Designing a minibinder against a bacterial NlpC/P60 domain

A cysteine marks the site studied here, on a bacterial NlpC/P60 domain-containing protein. Around it lie tyrosines, histidines, serines and arginines, offered to a 64-residue binder. All structures and binding effects described below come from computation, and none has been measured in the laboratory.

Target sequence: MGGMLLIVMWCVTGAGCVPRTTRTPQRDALVEEIRRFKGTPYLYGGSTPKGTDCSGFTMTVLKRFGVKLPHSASKQFKMGRSVSRRNLKMGDLVFFRRGRKGSINHVGIYLWDGKMVHASSSRGVIVVKWEGNIYYEHRYAGARRIIDF

Starting binder: VNGDEFDPGNQEEYIELFNKVMKARKAGDKKAFLKYFDKLKEKFPNADDLKELEKYKLELMYLQ

A model of the two together, with the target as the first chain:
């Protein structure tokens, strides 16, 4: 058998595959860590693939990359640097309020094409298209870049 | 521990109803708004969005 090239497709369930023009070793590692949470149910106060909440998920994923995040969406919103909507990149944390003007109560990891991966209280760790969704748009509070992937 | 995390309940059902309510509000569709808002209140009586939407409901009923 001659040299068969192993082509590894880096895909996230519900998001599709990582766009070819944005692949780096760091981004591949991020996708791998996110995939460890496939099928993880929501668990308030949790932070493992057996059960996690929204900030526990972001905290644990970024821990693999040497980042220490508090187990609190509102505290995570104060870390890193602010990122404008048009400058969102894979790995940025995206934050949402309780309502239009409430406190920060939710966080996810931005992927691409207006999609994020997050721990949904009703569905566990899933990918959603949050851009263009009235609920998420109504609540969107901003984004933070903790580490550049 | 984290006290600012979301309600573990029916997040997806809430999102679907909320989106129908807000779409009806944006379209000026009074009948659809009242229908979906009544359902939203029944299923999610403590939701943070209810105050804003109740104000809009009152404006619909009394500004005709």
């Amino acid at each position: 058998m001659g040299g068969m090239l192993l082509i590894v497709m880096w895909c996230v369930t519900g998001a599709g595959c990582v766009p070819r023009t944005t692949r780096t070793p760091q981004r591949d590692a991020l996708v791998e860590e996110i995939r460890r949470f496939k099928g993880t149910p929501y668990l308030y106060g949790g932070s493992t693939p057996k059960g996690t909440d929204c900030s526990g998920f972001t905290m644990t994923v970024l821990k693999r990359f040497g980042v220490k995040l508090p187990h609190s969406a509102s505290k995570q919103f104060k870390m890193g640097r602010s990122v404008s909507r048009r400058n969102l990149k894979m790995g940025d944390l995206v934050f949402f309020r309780r309502g239009r003007k409430g406190s920060i109560n939710h966080v996810g990891i931005y992927l691409w094409d207006g999609k994020m991966v997050h721990a949904s209280s009703s569905r566990g760790v899933i990918v959603v298209k949050w851009e263009g969704n009235i609920y998420y748009e109504h609540r969107y509070a901003g984004a933070r870049r903790i580490i550049d992937f | 521990v984290n006290g600012d995390e979301f309600d573990p309940g029916n997040q997806e059902e809430y999102i679907e109803l909320f989106n129908k309510v807000m779409k009806a509000r944006k379209a000026g569709d009074k009948k659809a708004f009242l229908k979906y808002f009544d359902k939203l209140k029944e299923k999610f009586p403590n939701a943070d969005d209810l105050k804003e939407l109740e104000k809009y409901k009152l404006e619909l009923m009394y500004l005709q």

In the starting model, the binder's N-terminal loop lies near target Tyr44 and Cys54, its first helix rests on target Tyr135, and its Asp48 and Asp49 pair with target arginines. Mutations always refer to the binder. Each mutant is built on, and compared with, the current lead, initially the starting binder.

The first mutant combines Asp7Arg, Phe18Leu and Glu52Asp. Phe18 packs against target Tyr135 and His138, while Asp7 and Glu52 only graze the target. Predicted binding is greatly reduced, and the mutant is discarded. No reliable complex emerges. Leucine may cover the target's rings less well than phenylalanine, but the other mutations could share the blame.

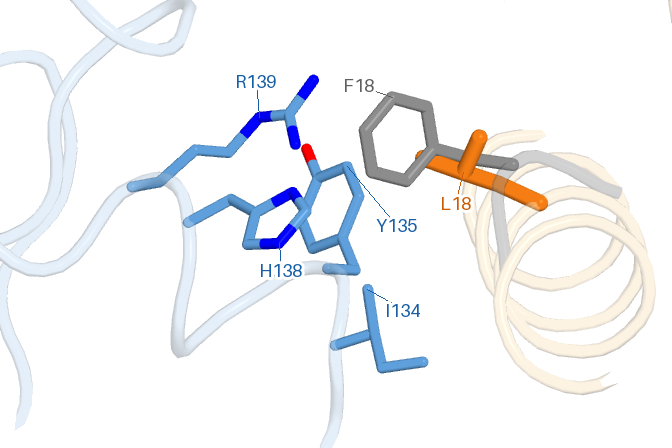
Phe18Leu near target Tyr135 and His138, with the old side chain gray, the new one orange and target residues blue. Each close-up shows one of several predicted models, with close polar atoms joined by dashes; a bond that most other predictions lack is treated as absent in the text.

Pro8Lys, Ile15Phe and Asn19His come next. Pro8 brushes target Ser121 and Ser122, Ile15 rests on target Tyr135 and Tyr136, and Asn19 hydrogen-bonds to target Asn133 and the Tyr135 backbone. The combination is predicted to be severely damaging and is dropped. The binder's placement becomes uncertain, perhaps because two rings crowd a surface that suits smaller side chains.

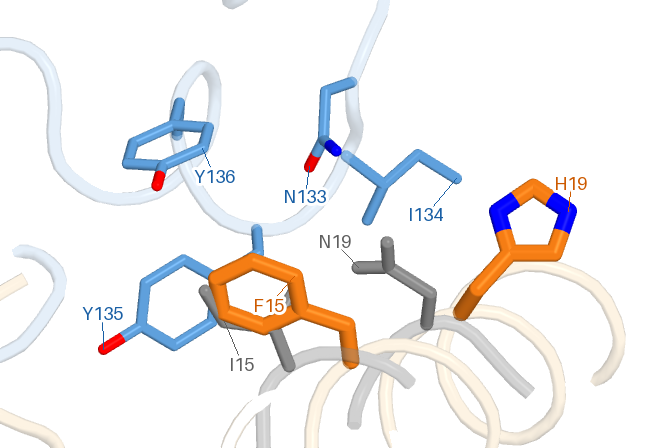
Ile15Phe and Asn19His beside target Asn133, Tyr135 and Tyr136.

Another mutant pairs Ile15Phe with Glu5Met, at a loop residue lightly touching target Tyr42, Tyr44 and Asn105. The predicted effect is strongly negative, so the current lead stands. Again there is no dependable model. The shared Ile15Phe becomes a suspect, though it is not tested alone.

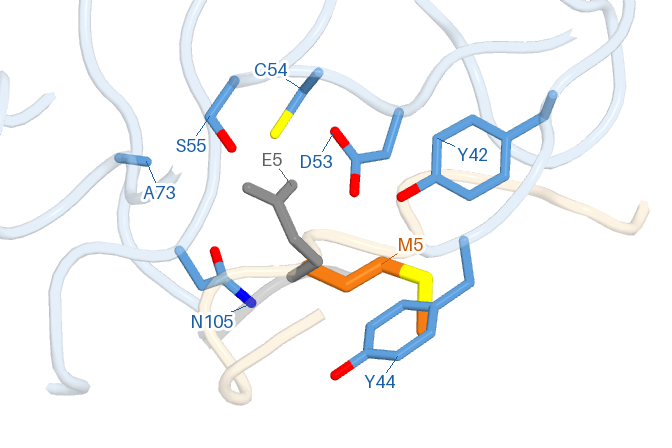
Glu5Met near target Tyr42, Tyr44 and Asn105.

Glu12Asp, Asn19Leu and Lys23Trp alter the first helix. Glu12 lies against target Arg123, Asn19 makes its hydrogen bonds, and Lys23 skims target Ile134. These mutations are predicted to impair binding greatly and are rejected. The complex cannot be modelled with confidence. Leucine's side chain cannot replace asparagine's hydrogen bonds, which is one plausible cause.

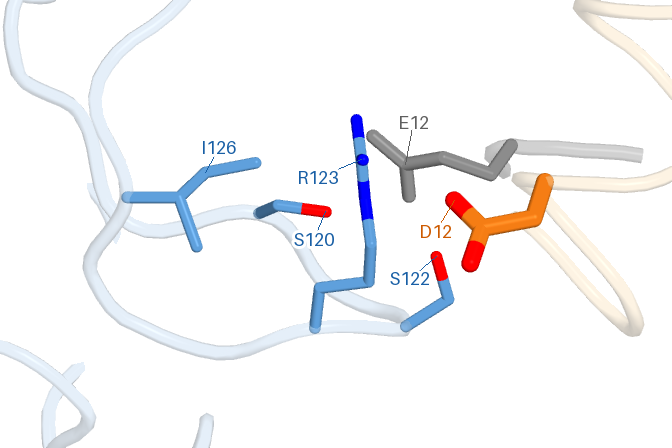
Glu12Asp beside target Ser122 and Arg123.

Gly9Gln and Gln11Asn change a glycine that grazes target Ser122 and a glutamine that hydrogen-bonds to target Ser121. Predicted binding is essentially unchanged, and neither is kept. Gln9 bonds to target Tyr135 and Arg139, the shorter Asn11 settles against target Ser122, and binder Asn10 takes up bonding to target Ser121. The gains and losses appear to cancel.

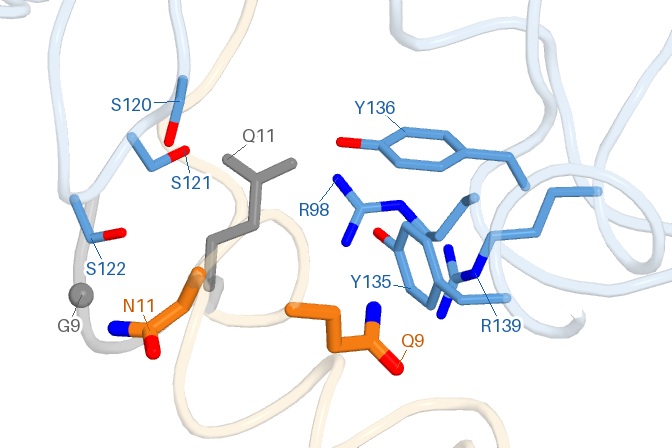
Gly9Gln and Gln11Asn near target Ser121, Ser122, Tyr135 and Arg139.

Phe6His, Asp7Glu and Val21Ile follow. Phe6 packs on target Ser121, Asp7 just reaches it, and Val21 has no lasting target contact. Predicted binding is improved, and this mutant becomes the current lead. His6 lies against target Tyr44, binder Glu12 gains a salt bridge to target Arg123, and positions 7 and 21 contact little as before. The ring pairing and the charge pairing may both help, but no one mutation can be credited.

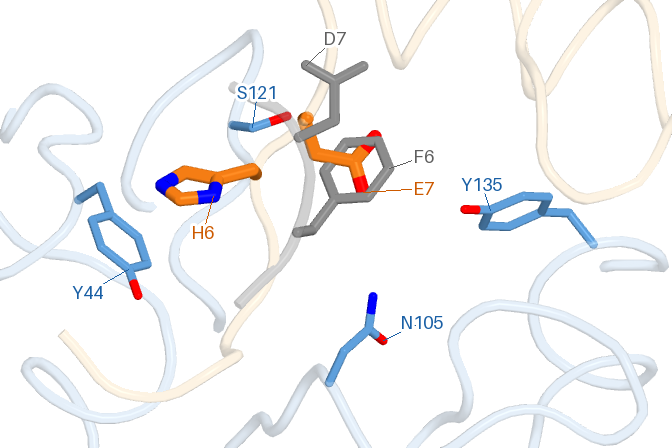
Phe6His and Asp7Glu near target Tyr44 and Ser121.

The next mutant carries Asn2Pro, Lys23Arg and Asp48Tyr. Asn2 contacts target Tyr44, His71 and Ser72, Lys23 now packs on target Ile134, and Asp48 pairs with target Arg98. The modelled interaction gets stronger, and all three are carried forward. Pro2 makes only light contact, but binder Val1 gains packing on target Tyr44 and Gly45 and a backbone bond to target His71. Arg23 stays on Ile134, while Tyr48 spreads over target Arg98, Gly99 and Gly102. A stiffer terminus and broader packing may outweigh the lost salt bridges of binder residues 48 and 52.

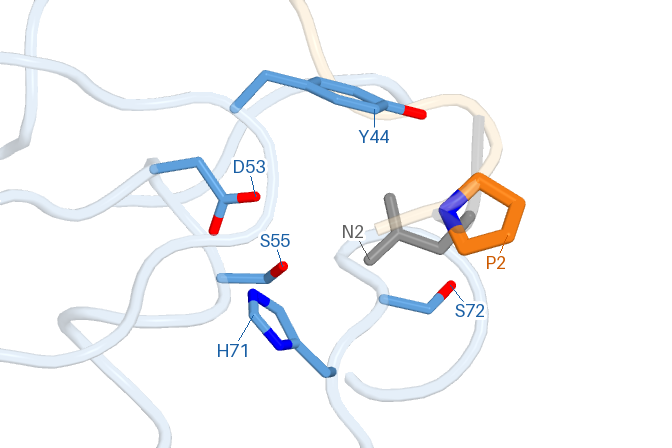
Asn2Pro beside target Tyr44, His71 and Ser72.

Glu12Lys and Glu52Thr replace two acids, the first paired with target Arg123, the second touching target Arg100 and hydrogen-bonding to target His138. Predicted binding is reduced, and both glutamates stay. The new side chains scarcely reach the target. Lysine beside an arginine probably brings repulsion, and threonine may be too short to span its gap.

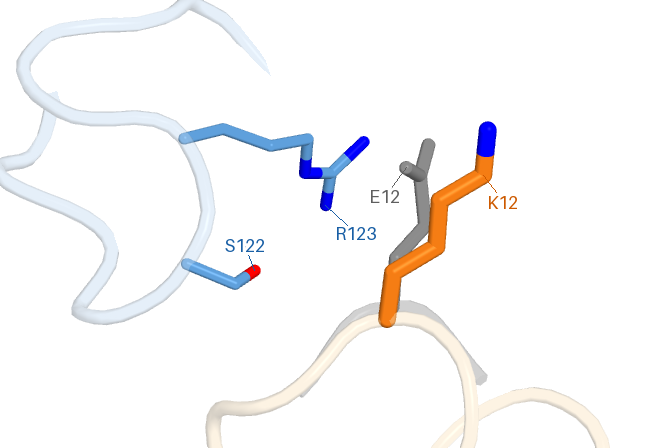
Glu12Lys beside target Ser122 and Arg123.

Val1Thr, Gly3Thr and Tyr14Asp are tried together. Val1 sits against target Tyr44, Gly45 and His71, Gly3 brushes target Ile104 and Asn105, and Tyr14 packs on target Tyr135. The predicted effect is strongly negative, and the mutant is set aside. None of the new residues holds a contact, and binder Glu5 loses its backbone bonds. A branched residue may distort the loop at position 3, while aspartate offers Tyr135 no ring.

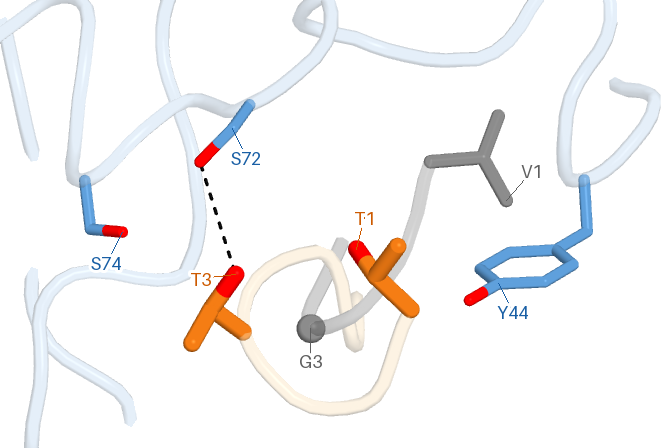
Val1Thr and Gly3Thr near target Tyr44, Ser72 and Ser74, with the earlier binder superimposed.

Val1Ala, Glu5Asp and Glu12Met revisit three positions. Val1 and Glu12 have the contacts just described, and Glu5 bonds to target Tyr42, Asn105 and His106. The set is predicted to be tolerated without gain and is not adopted. Ala1 and Asp5 retain backbone bonds, which may explain the tolerance. Met12 loses the salt bridge, suggesting that this bridge is dispensable, although binder Glu52 may compensate by pairing with target Arg100.

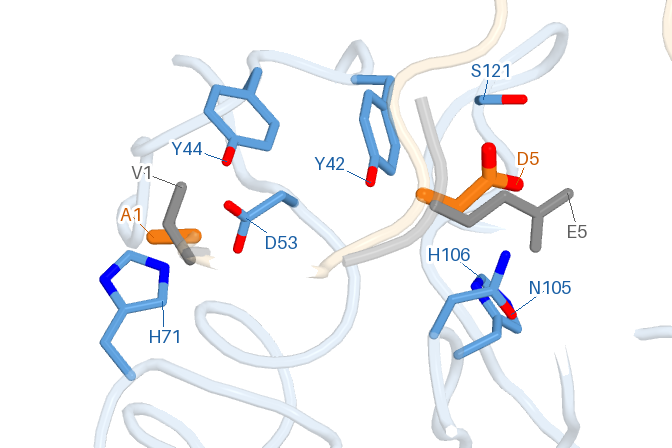
Val1Ala and Glu5Asp near target Tyr42, Tyr44, His71 and Asn105.

Phe18Met and Arg23Gln affect two residues that pack on target Ile134, with Phe18 also covering target Tyr135 and His138. The modelled interaction gets much weaker, and the current lead is retained. No trustworthy pose is found. As with leucine, losing the flat ring at position 18 is a likely cause, though not an isolated one.

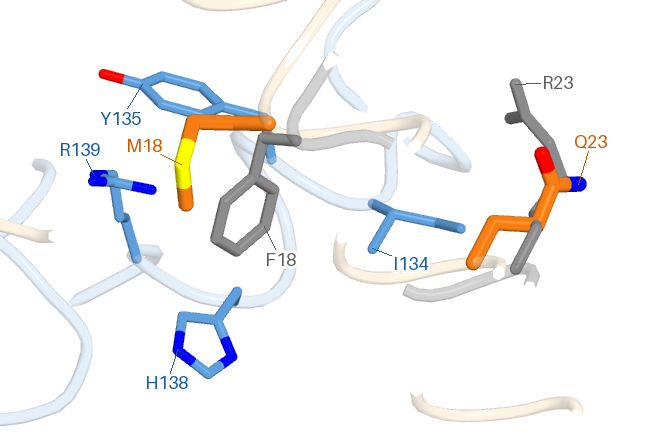
Phe18Met and Arg23Gln beside target Ile134, Tyr135 and His138.

Val1Tyr is combined with Glu59Gln. Val1 occupies its place by target Tyr44, Gly45 and His71, whereas Glu59 makes no steady contact. The pair is predicted to be advantageous and joins the current lead. Tyr1 keeps valine's partners and backbone bonds, and Gln59 remains clear of the target. A larger ring may cover the same patch more fully, but the contacts alone do not explain the gain.

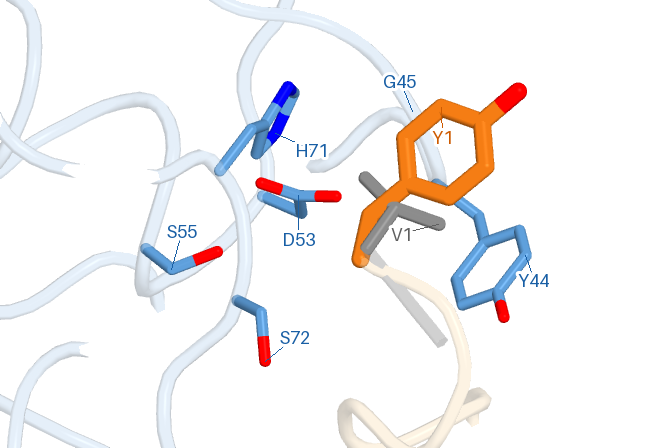
Val1Tyr beside target Tyr44, Gly45 and His71.

Glu12Asp and Tyr14Phe modify the partners of target Arg123 and Tyr135, respectively. Predicted binding stays about level, so the current lead holds. Asp12 preserves the salt bridge and hydrogen-bonds to target Ser122, while Phe14 still packs on Tyr135. The hydroxyl at position 14 therefore seems unnecessary.

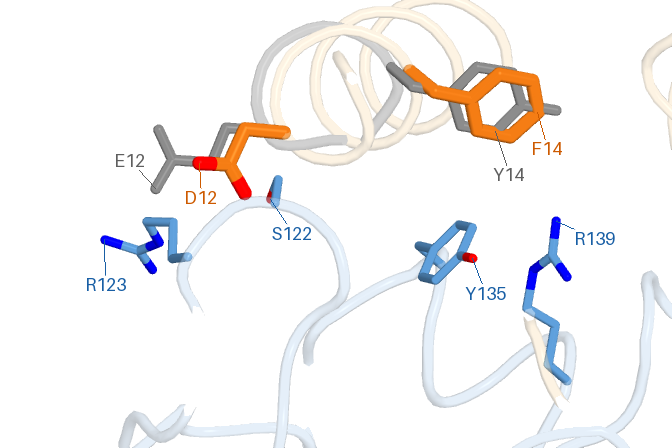
Glu12Asp and Tyr14Phe near target Ser122, Arg123 and Tyr135.

His6Gln and Lys35Tyr change a residue resting on target Tyr44 and one without steady contact in the second helix. The predicted effect is neutral, and neither is retained. Gln6 also lies on Tyr44 and Tyr35 finds no partner, so position 6 apparently does not require a ring.

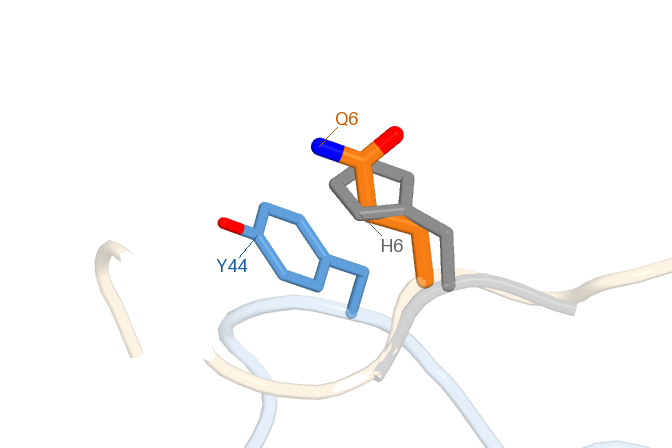
His6Gln beside target Tyr44.

Glu5Asp returns with Tyr14Asn and Arg23Met. Glu5 contacts target Tyr42, Asn105, His106 and Ser121, Tyr14 packs on target Tyr135, and Arg23 on target Ile134. This mutant is predicted to impair binding severely and is abandoned. Asp5 moves to target Cys54 and Ser55, close to the like charge of target Asp53. Met23 keeps its packing, but Asn14 loses contact. Since Asp5 was tolerated in an earlier combination, the missing ring is the likelier cause.

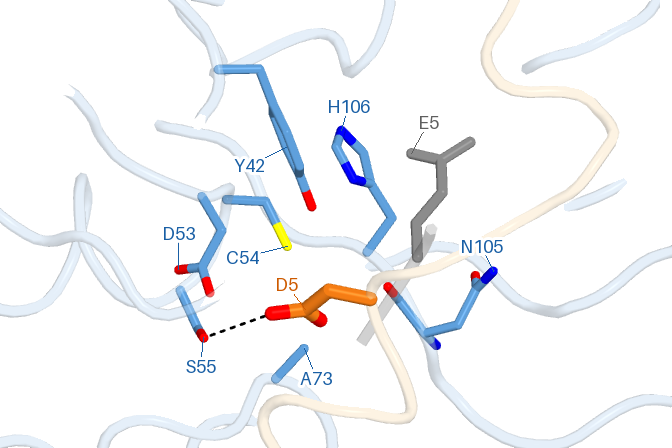
Glu5Asp near target Tyr42, Asp53, Cys54 and Ser55.

Gly3Ser, Asp4Glu and Ile15Phe form the next set. Gly3 has only glancing contacts, and Ile15 lies on target Tyr135 and Tyr136. Asp4 packs on target Cys54 and hydrogen-bonds to target Ser55 and the Ala73 backbone, despite the nearby target Asp53. Predicted binding is sharply reduced, and the set is discarded. No convincing complex forms. Every mutation adds bulk, so crowding is a reasonable guess.

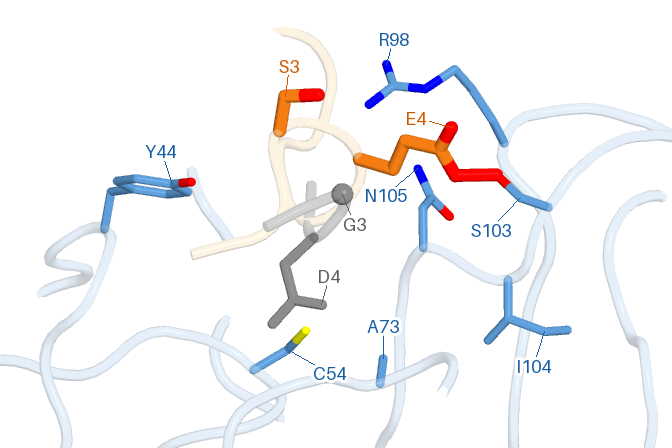
Gly3Ser and Asp4Glu near target Cys54, Ala73, Ile104 and Asn105.

Asp4Leu, Glu12Asp and Glu52Trp alter the acids facing target Cys54, Arg123 and His138, respectively. They are predicted to be highly damaging and are not kept. The binder shifts: Tyr1 leaves target Tyr44, and Leu4 lands on target Val31, Trp112 and Val127. Asp12 touches target Ser122 and Trp52 packs on His138. Leucine probably cannot satisfy the polar pocket that anchors the loop, though tryptophan may contribute to the loss.

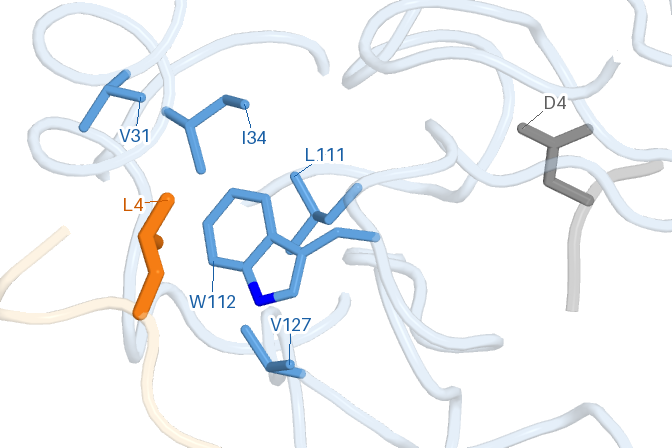
Asp4Leu with target Val31, Trp112 and Val127, and the earlier binder superimposed.

Tyr1His, Tyr48His and Asp49Gln touch separate patches. Tyr1 packs by target Tyr44, Tyr48 covers target Arg98, and Asp49 forms a salt bridge with target Arg139. The modelled interaction gets far weaker, leaving the current lead in place. The pose is unreliable. Because positions 1 and 48 have both accommodated non-aromatic residues, the lost charge at 49 deserves suspicion.

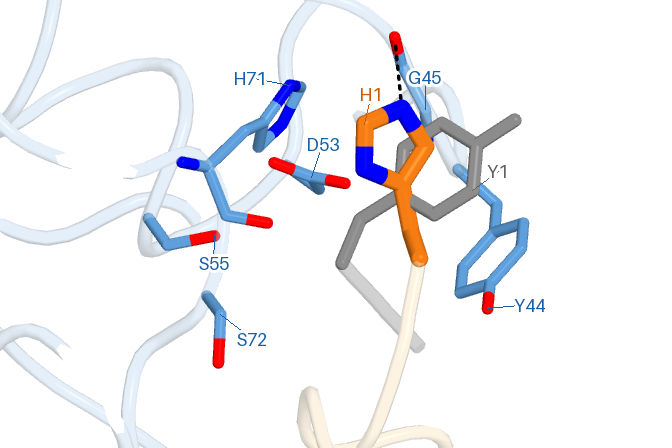
Tyr1His beside target Tyr44, Gly45 and His71.

Glu5Arg accompanies Glu12Asp. Glu5 bonds to target Tyr42, Asn105 and His106, and Glu12 pairs with target Arg123. The pair is predicted to improve binding and is adopted. Arg5 packs on target Tyr44 and keeps a backbone bond to Asn105, while Asp12 engages target Ser122 and Arg123. Binder His6 switches to His106, and the backbones of binder Pro2 and Gly3 bond to target Tyr44 and Arg98. Asp12 brought no gain alongside Phe14, so arginine lying against an aromatic ring, with the loop resettled around it, is a plausible but unproven explanation.

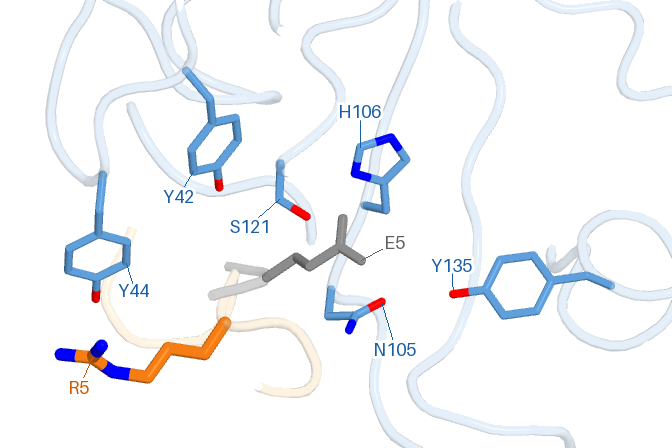
Glu5Arg near target Tyr44, Asn105 and His106.

This mutant is the best design overall, with a confidently modelled interface and predicted binding far better than at the start. It carries Val1Tyr, Asn2Pro, Glu5Arg, Phe6His, Asp7Glu, Glu12Asp, Val21Ile, Lys23Arg, Asp48Tyr and Glu59Gln.

Final binder: YPGDRHEPGNQDEYIELFNKIMRARKAGDKKAFLKYFDKLKEKFPNAYDLKELEKYKLQLMYLQ

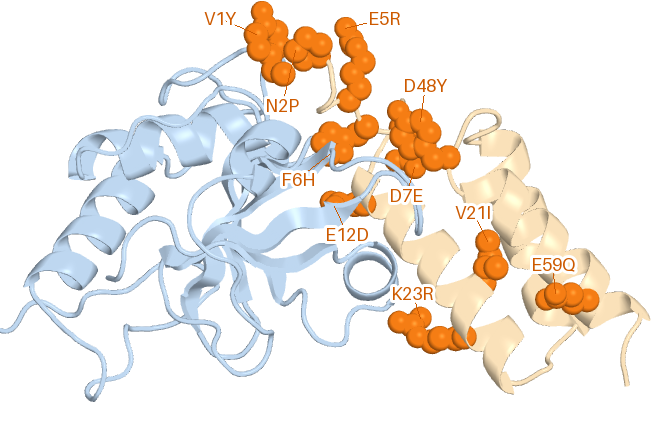
The final complex, with the target pale blue, the binder pale orange and side chains that differ from the start as orange spheres.

For this target, the predictions favor an N-terminal loop held by backbone hydrogen bonds, with Tyr1 and Arg5 against target Tyr44, proline at 2, glycine at 3 and a short, polar Asp4 beside target Cys54. Along the first helix, they favor aromatic rings at 14 and 18 and a compact Ile15 around target Tyr135, with Asn19 supplying hydrogen bonds. Around the edge, binder Glu7 and Asp49 meet target Arg139, Asp12 meets target Arg123, Glu52 meets target Arg100, and Tyr48 packs on target Arg98.

The predictions argue against enlarging positions 3, 4 or 15, removing the rings at 14 or 18, replacing Asn19 or Asp49, and placing a positive charge at 12. Because every mutant changes several residues, these preferences remain inferences from combinations.